Interviewer: The target is small ribosomal subunit protein bS6 from Deferribacterales: MRVYETLFIVKPDLSQEDANKVFEQFKELIVKHNGKILHEEVWGKKTLAYKIQKFSEGYYFLINFEAEADFPKELERRFRLNESVIRFIVIKIDGKKFKLRNQPKKEETTPEEPKETVEEAKNEE

The starting antibody Fv, with heavy (HC) and light (LC) chains each numbered sequentially, is: VH: EVQLVQSGAEVKKPGSSVKVSCKASGGSSRFYLISWVRQAPGQGLEWMGVIFVVYRSTNYAQKFQGRVTITADESTSTAYMELSSLRSEDTAVYYCARGEFYGAEVDSWGQGTLVTVSS VL: NFMLTQPHSVSESPGKTVTISCTRSSGSIDDEWVQWYQQRPGSAPTTVIYEDNKRPSGVPDRFSGSIDSSSNSASLTISGLKTEDEADYYCQSFDESLSAAVFGGGTKLTVL

Backbone model:
């Protein structure tokens, strides 16, 4: 099991609700392939840095997950097949740096998992 | 308000390499990109390439493919541009420029780094 | 693979209005955002227009950007010219097929 991050963009002509359904479908896909969702972000509809297929904006979604090393290729294949997804990136990340980024902050209410001990984390970011 | 501070001027011989640094401070988002743009004396702006810093994903102008390498160290908020096999026509001021992942705004430019390539 | 063509120089008197053109050689100017940068002598560039017609904070509203699809061009318009506007101006767009930014050749604005 390795830690990954995906950031993907859903076409803007969907409602926020329908874009969220696409997001949920991909979270379900990760879990179906024995992955574990570690963190998620919904950025909402944002202006694109450059236009994609003549779209000037899109819905941004971020997922951090654990998965087997061969799953990211399948995730990328599924993104390419989904007509609502206009752009994506999937990368392997350092699990140690991920834990540093997701240590509790005053404003966040992340349920469930206890955070790593201070000795194992460096505050570099 | 993001500030970009670049490394100092360099004088290089033909055939050597140069590595210019660009340190960012004051940004709140880890989702930013650094572009590199150069300007030969009396000439216009020429795009060299970009790095999406957190993902280390790069794109280079065809003209520089094979000679340019753009890297980043997220822990120090520093991007680097290395240009190899230098020629006299590579004499230029080299700029870094920052934007966020979304939107097309370049929100900060570095002060520029003069690289002189002479015999 | 396209070029952005700008006039080499333009000049106009203080208080007047100038328009700097940026013509795309192939494909549509509407395909990608157009940015405009100002570069005063001896200084780094600064952004004056992004996403065709938006101004960064601090840029006076006398700077405006527009797109003309029929002439396949973008324009930077500066009204109420001031001597401090004397600079080089660059348009910039993006080539999706190359994943690369494209700059125009630049326009020297002289305020007489």
């Amino acid at each position: 099991m390795r830690v990954y991050e995906t950031l993907f963009i859903v076409k803007p002509d969907l409602s926020q609700e329908d874009a969220n359904k696409v997001f949920e479908q991909f979270k379900e896909l990760i879990v179906k392939h024995n992955g574990k969702i570690l963190h998620e972000e919904v950025w909402g509809k944002k202006t694109l840095a450059y236009k994609i297929q003549k779209f000037s904006e899109g819905y941004y979604f971020l997922i951090n997950f654990e998965a087997e090393a061969d799953f990211p290729k399948e995730l990328e294949r599924r993104f390419r097949l989904n007509e609502s997804v206009i752009r994506f990136i999937v990368i392997k990340i350092d699990g140690k740096k991920f834990k540093l980024r997701n240590q509790p902050k005053k404003e966040e209410t992340t349920p469930e998992e206890p955070k790593e001990t201070v000795e194992e984390a460096k505050n570099e970011e | 308000e993001v500030q970009l501070v670049q490394s100092g001027a360099e004088v290089k011989k033909p055939g050597s390499s140069v590595k210019v640094s660009c340190k960012a401070s004051g940004g709140s988002s880890r989702f930013y990109l650094i572009s590199w743009v150069r300007q030969a004396p009396g000439q216009g702006l020429e795009w060299m390439g970009v790095i999406f810093v957190v993902y280390r994903s790069t794109n280079y102008a065809q003209k520089f493919q094979g000679r340019v390498t753009i890297t980043a160290d997220e822990s120090t908020s520093t991007a680097y541009m290395e240009l190899s096999s230098l020629r006299s026509e590579d004499t230029a001021v080299y700029y870094c420029a920052r934007g966020e992942f979304y939107g097309a705004e370049v929100d900060s430019w570095g002060q520029g780094t003069l690289v002189t390539v002479s015999s | 693979n396209f070029m952005l063509t700008q006039p080499h120089s333009v000049s106009e008197s203080p208080g007047k209005t100038v328009t700097i053109s940026c013509t795309r050689s192939s494909g549509s100017i509407d395909d990608e955002w157009v940015q405009w940068y100002q570069q005063r002598p001896g200084s780094a560039p600064t952004t004056v227009i992004y996403e065709d017609n938006k101004r960064p904070s601090g840029v006076p509203d006398r700077f405006s950007g527009s797109i003309d699809s029929s002439s396949n061009s973008a324009s930077l318009t500066i009204s109420g010219l001031k001597t401090e506007d004397e600079a080089d101006y660059y348009c910039q767009s993006f080539d999706e097929s190359l994943s690369a930014a494209v700059f125009g050749g630049g326009t020297k604005l002289t305020v007489l």

Designer: Every structure and effect here comes from computing and comparing predicted complexes, not from measurement.

Interviewer: HC Ser57 has no steady contact with the target. Is HC Ser57 to Lys predicted to strengthen or weaken binding?

Designer: Predicted to strengthen it, so this becomes the running best. The pose shifts and the lysine rests against target Ile89, probably because its long hydrocarbon stem reaches a surface that serine cannot.

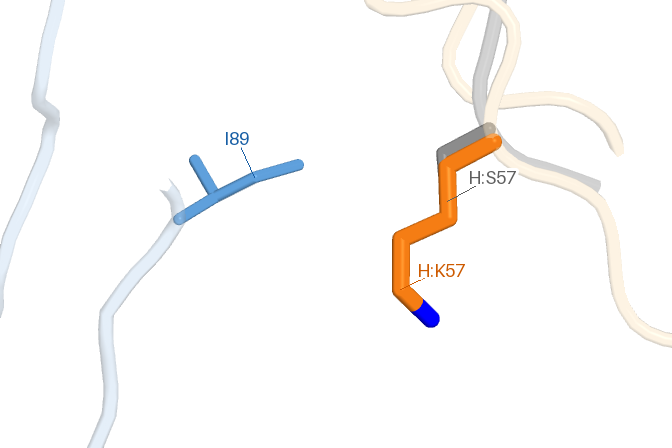
HC Ser57 to Lys beside target Ile89, with the old side chain gray, the new one orange and target residues blue. Dashes in these pictures mark polar contacts in a single prediction; the text goes by what most predictions agree on, which may be fewer bonds.

Interviewer: HC Phe31 touches target Trp43 and Leu62, while HC Tyr102 touches target Trp43, Lys46 and Tyr60. How does a variant with HC Phe31 to Asn and HC Tyr102 to Leu compare with the running best?

Designer: It is predicted to bind far more weakly and is dropped. No reliable pose emerges. Losing both rings around target Trp43 may be costly, but neither mutation can be blamed alone.

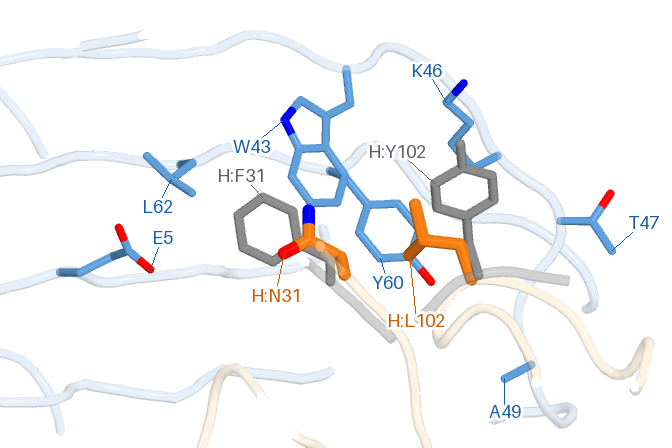
HC Phe31 to Asn and HC Tyr102 to Leu, overlaid on the earlier pose near target Trp43, Tyr60 and Leu62.

Interviewer: Does HC Tyr102 to Phe, which keeps the ring that meets target Trp43, Lys46 and Tyr60, reduce affinity?

Designer: Yes, predicted affinity falls, so tyrosine stays. The ring keeps those partners and adds target Thr117. However, the pose shifts and LC Trp33 trades its hydrogen bond to the target Leu48 backbone for simple packing, which may explain the loss.

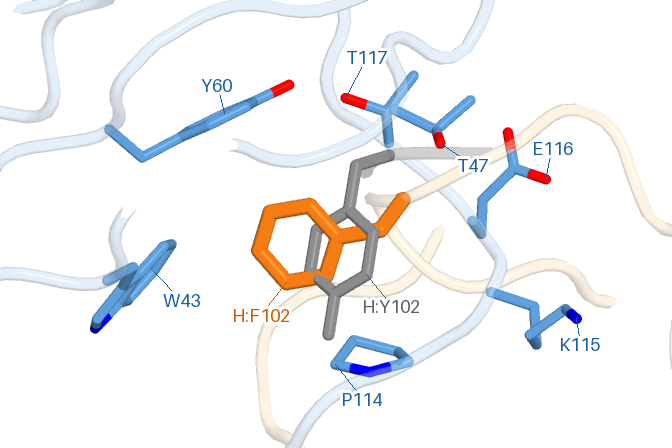
HC Tyr102 to Phe near target Trp43, Tyr60 and Thr117, with the old binder overlaid on the new pose.

Interviewer: Gain, loss or no change from HC Tyr102 to Gln, against the same target patch?

Designer: A large predicted loss, so it is discarded. A flexible amide may fit poorly here, though there is no dependable pose to show why.

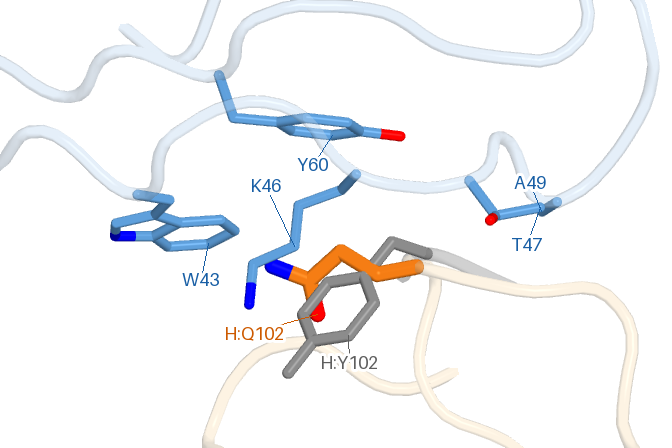
HC Tyr102 to Gln, overlaid on the earlier pose near target Trp43, Lys46 and Tyr60.

Interviewer: Take HC Phe31 to Tyr with HC Tyr102 to Pro, where both original rings touch target Trp43. Stronger or weaker?

Designer: Predicted binding is far weaker, and the running best stands. The pose is uncertain. Proline could distort the loop or the added hydroxyl could crowd the interface, but these effects cannot be separated.

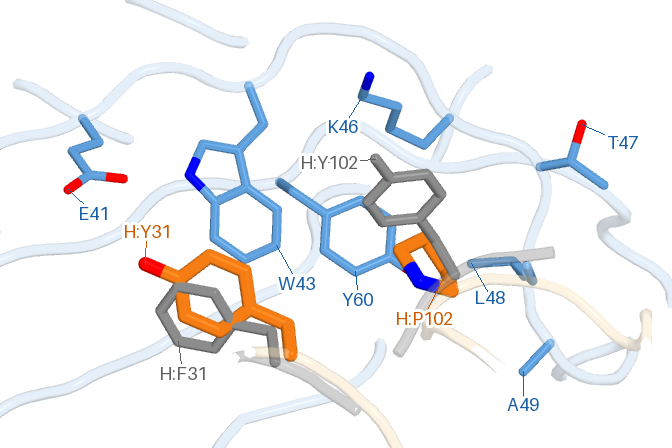
HC Phe31 to Tyr and HC Tyr102 to Pro, overlaid on the earlier pose near target Trp43, Lys46 and Tyr60.

Interviewer: LC Glu32 lies against target Lys51 and hydrogen-bonds to its backbone. How does LC Glu32 to Asn compare?

Designer: It is predicted to bind more tightly and is carried forward. Asparagine keeps both interactions and adds target Tyr50, while the shifted pose brings LC Glu96 against target Ile52. A shorter, neutral side chain may settle more easily against this loop.

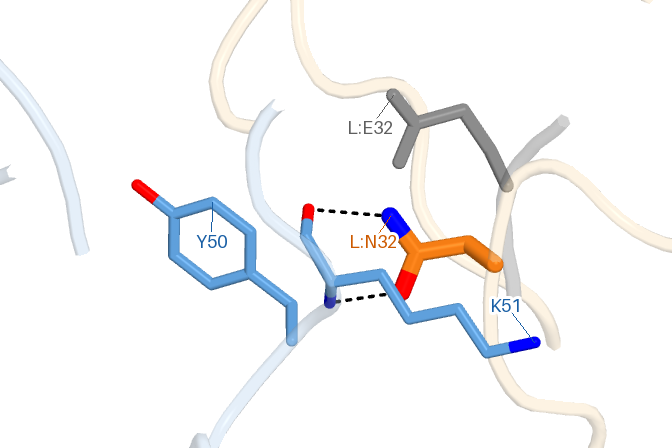
LC Glu32 to Asn beside target Tyr50 and Lys51.

Interviewer: HC Tyr55 hydrogen-bonds to target Glu5 and nestles against target Leu7, Ile89 and Ile91. Does HC Tyr55 to Leu reduce affinity?

Designer: Yes, the predicted drop is large, so tyrosine stays. The pose moves and leucine retains only target Ile89. Tyrosine seems to do two jobs, covering a hydrophobic patch with its ring and bonding to the acid with its hydroxyl.

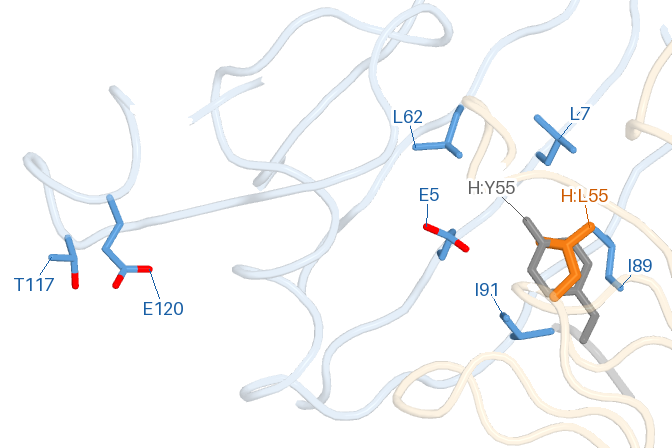
HC Tyr55 to Leu among target Glu5, Leu7, Ile89 and Ile91.

Interviewer: HC Phe52 has no consistent target partner. Gain, loss or no change from HC Phe52 to Leu?

Designer: Essentially no predicted change, so the running best stands. Leucine grazes target Ile89 and Glu119. As the pose shifts, HC Phe101 gains target Trp43 and Tyr60 while HC Tyr55 loses target Leu7, perhaps an even trade.

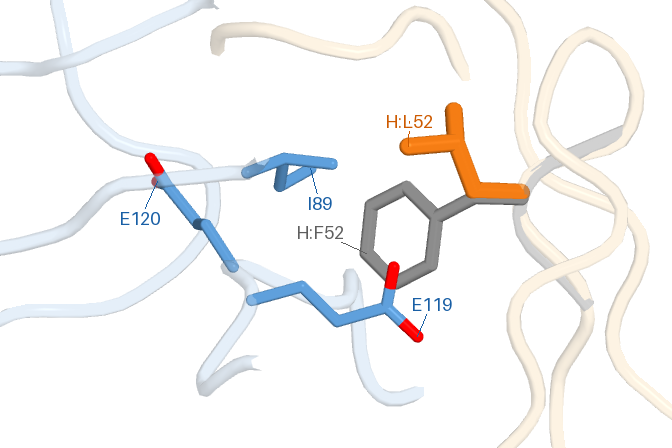
HC Phe52 to Leu near target Ile89 and Glu119, with the old binder overlaid on the new pose.

Interviewer: HC Tyr102 currently touches target Lys46 and Tyr60. Is HC Tyr102 to Thr, together with HC Phe52 to Leu, predicted to strengthen or weaken binding?

Designer: Predicted to strengthen it, and both are kept. Threonine contacts target Trp43, Lys46, Tyr60 and Glu112, and its backbone hydrogen-bonds to that of Glu112. HC Phe31 gains target Leu7, and HC Phe101 gains target Tyr60. The leucine only brushes target Ile89 and is neutral alone, so threonine probably drives the gain, at least in this pairing. Its small size may let neighboring rings settle closer.

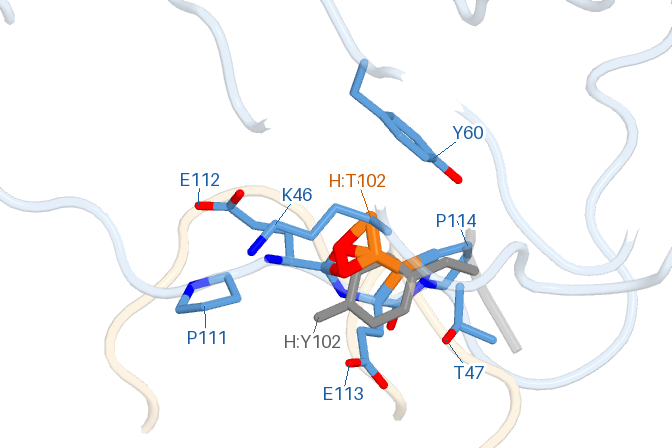
HC Tyr102 to Thr near target Lys46, Tyr60 and Glu112.

Interviewer: LC Glu51 just grazes target Thr47. How does LC Glu51 to Asp compare?

Designer: It is predicted to bind more weakly and is dropped. The slight contact remains, but the pose shifts and both HC Phe31 and HC Tyr55 lose target Leu7, suggesting an indirect cost.

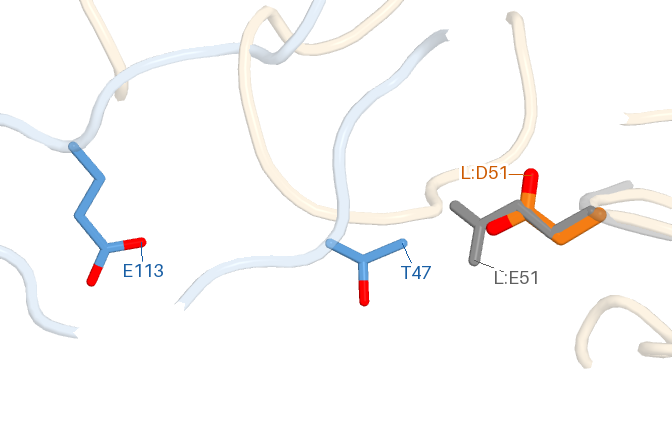
LC Glu51 to Asp near target Thr47 and Glu113.

Interviewer: HC Thr102 meets target Trp43, Lys46, Tyr60 and Glu112. Does HC Thr102 to Asn reduce affinity?

Designer: No, predicted affinity stays about level, and threonine remains. In a shifted pose, asparagine touches target Lys46 and hydrogen-bonds to target Tyr60 and the Thr47 backbone. These bonds may offset the lost contacts with target Trp43 and Glu112.

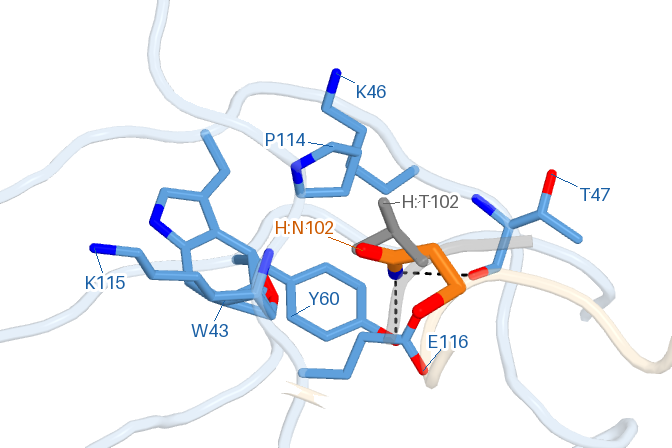
HC Thr102 to Asn near target Lys46, Thr47 and Tyr60.

Interviewer: Now HC Thr102 to Phe at that site, plus LC Asn32 to Asp, where asparagine touches target Tyr50 and Lys51. Gain, loss or no change?

Designer: A predicted loss, so neither is kept. Aspartate preserves the local contacts, while phenylalanine exchanges target Glu112 for Pro114. The pose shifts, HC Phe31 loses target Leu7 and Leu62, and HC Arg30 loses its packing with target Arg101. Added bulk, added charge or both could be responsible.

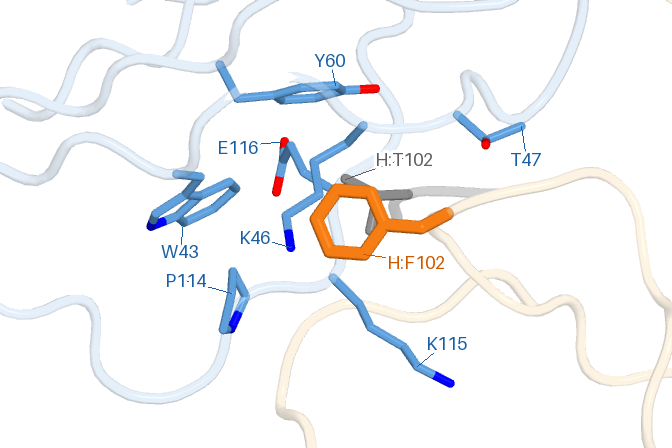
HC Thr102 to Phe near target Trp43, Tyr60 and Pro114.

Interviewer: HC Asn59 has no steady contact, and LC Asp31 only skims target Lys51. Do HC Asn59 to Arg and LC Asp31 to Ala together strengthen or weaken binding?

Designer: Neither; predicted binding stays about the same, and they are set aside. Arginine brushes target Glu119 and Glu120, and alanine still skims Lys51. Opposite charges probably offer little without a firm pairing.

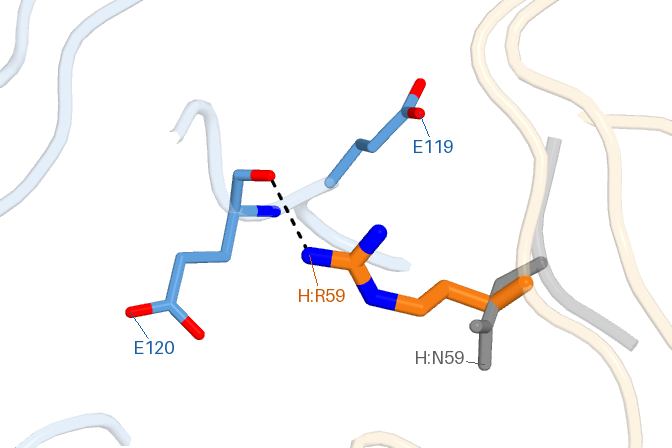
HC Asn59 to Arg near target Glu119 and Glu120.

Interviewer: LC Ser99 lightly touches target Tyr50 and Val118. How does LC Ser99 to His compare?

Designer: It is predicted to bind much as the running best does and is not adopted. The pose shifts, but histidine only grazes target Tyr50 and Arg87, which suggests a peripheral position.

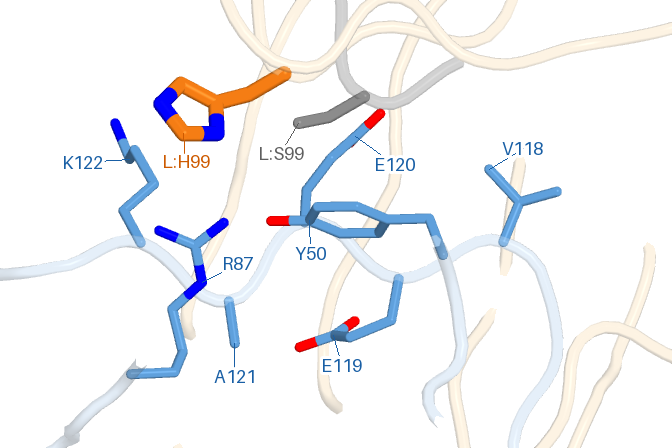
LC Ser99 to His near target Tyr50, Arg87 and Val118.

Interviewer: HC Ser28 makes no lasting target contact. Does HC Ser28 to Thr reduce affinity?

Designer: No, predicted affinity is about unchanged, and serine stays. Although the pose moves, the extra methyl group apparently finds no partner.

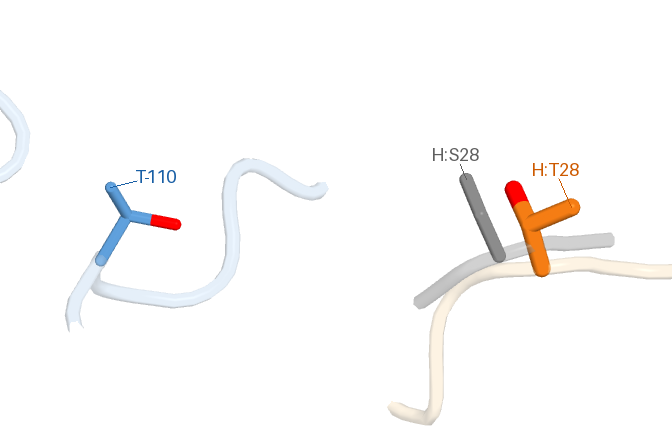
HC Ser28 to Thr, shown with target Thr110.

Interviewer: Neither HC Arg98 nor HC Gly99 steadily touches the target. Gain, loss or no change from HC Arg98 to Phe with HC Gly99 to Leu?

Designer: A predicted loss, so both are dropped. Neither new residue engages the target, but the pose shifts and HC Thr102 loses target Trp43. Together they may reshape the base of the CDR-H3 loop.

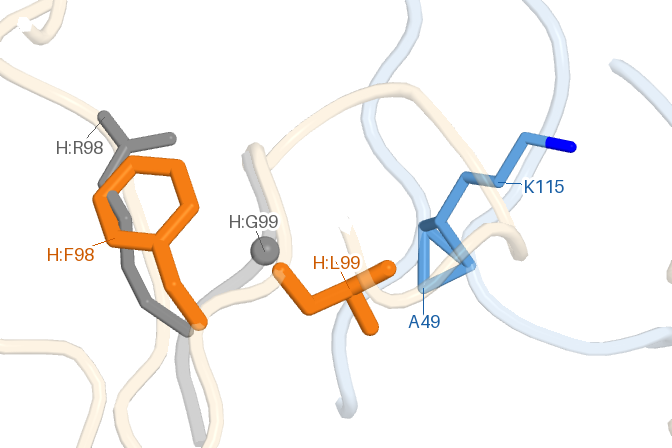
HC Arg98 to Phe and HC Gly99 to Leu, shown with target Ala49 and Lys115.

Interviewer: HC Val50 also lacks a steady contact. Is HC Val50 to Thr predicted to strengthen or weaken binding?

Designer: Neither; predicted binding is about the same, and valine stays. The pose shifts without giving threonine a target partner, and its similar shape probably makes it easy to accommodate.

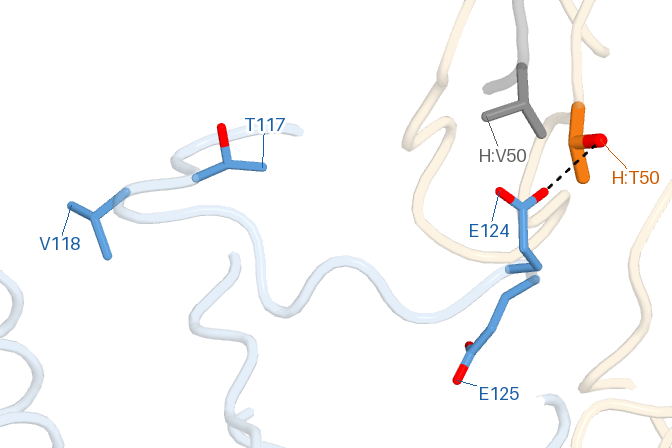
HC Val50 to Thr, shown with target Thr117 and Val118.

Interviewer: Which design is best overall?

Designer: The one combining HC Phe52 to Leu, HC Ser57 to Lys, HC Tyr102 to Thr and LC Glu32 to Asn. It has a confidently modelled interface and is predicted to bind far better than the start: VH: EVQLVQSGAEVKKPGSSVKVSCKASGGSSRFYLISWVRQAPGQGLEWMGVILVVYRKTNYAQKFQGRVTITADESTSTAYMELSSLRSEDTAVYYCARGEFTGAEVDSWGQGTLVTVSS VL: NFMLTQPHSVSESPGKTVTISCTRSSGSIDDNWVQWYQQRPGSAPTTVIYEDNKRPSGVPDRFSGSIDSSSNSASLTISGLKTEDEADYYCQSFDESLSAAVFGGGTKLTVL

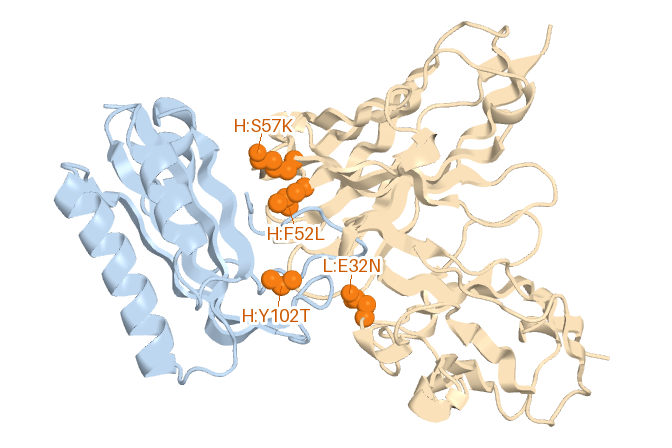
The final complex, with the target pale blue, the binder pale orange and the mutated side chains as orange spheres.

Interviewer: What does this target want from a binder?

Designer: The predictions favor aromatic cover for the target's hydrophobic strands. HC Tyr55 is the clearest case, spanning target Leu7, Ile89 and Ile91 while bonding to Glu5. HC Phe31 and HC Phe101 extend that cover, and HC Arg30 forms a salt bridge with target Glu5, though none of these is tested alone.

Along target Thr47 to Lys51, the modelled interface uses backbone hydrogen bonds from HC Gly103, LC Trp33 and LC Asn32, where the neutral amide is favored over glutamate. At HC 102, compact polar threonine or asparagine does best, at least alongside HC Leu52. Lysine is favored over serine at HC 57, although its contact with target Ile89 is not a steady feature of the final complex.

The predictions argue against leucine at HC 55, glutamine or phenylalanine at HC 102, shortening LC Glu51, and placing bulky hydrophobic residues at HC 98 and 99 together.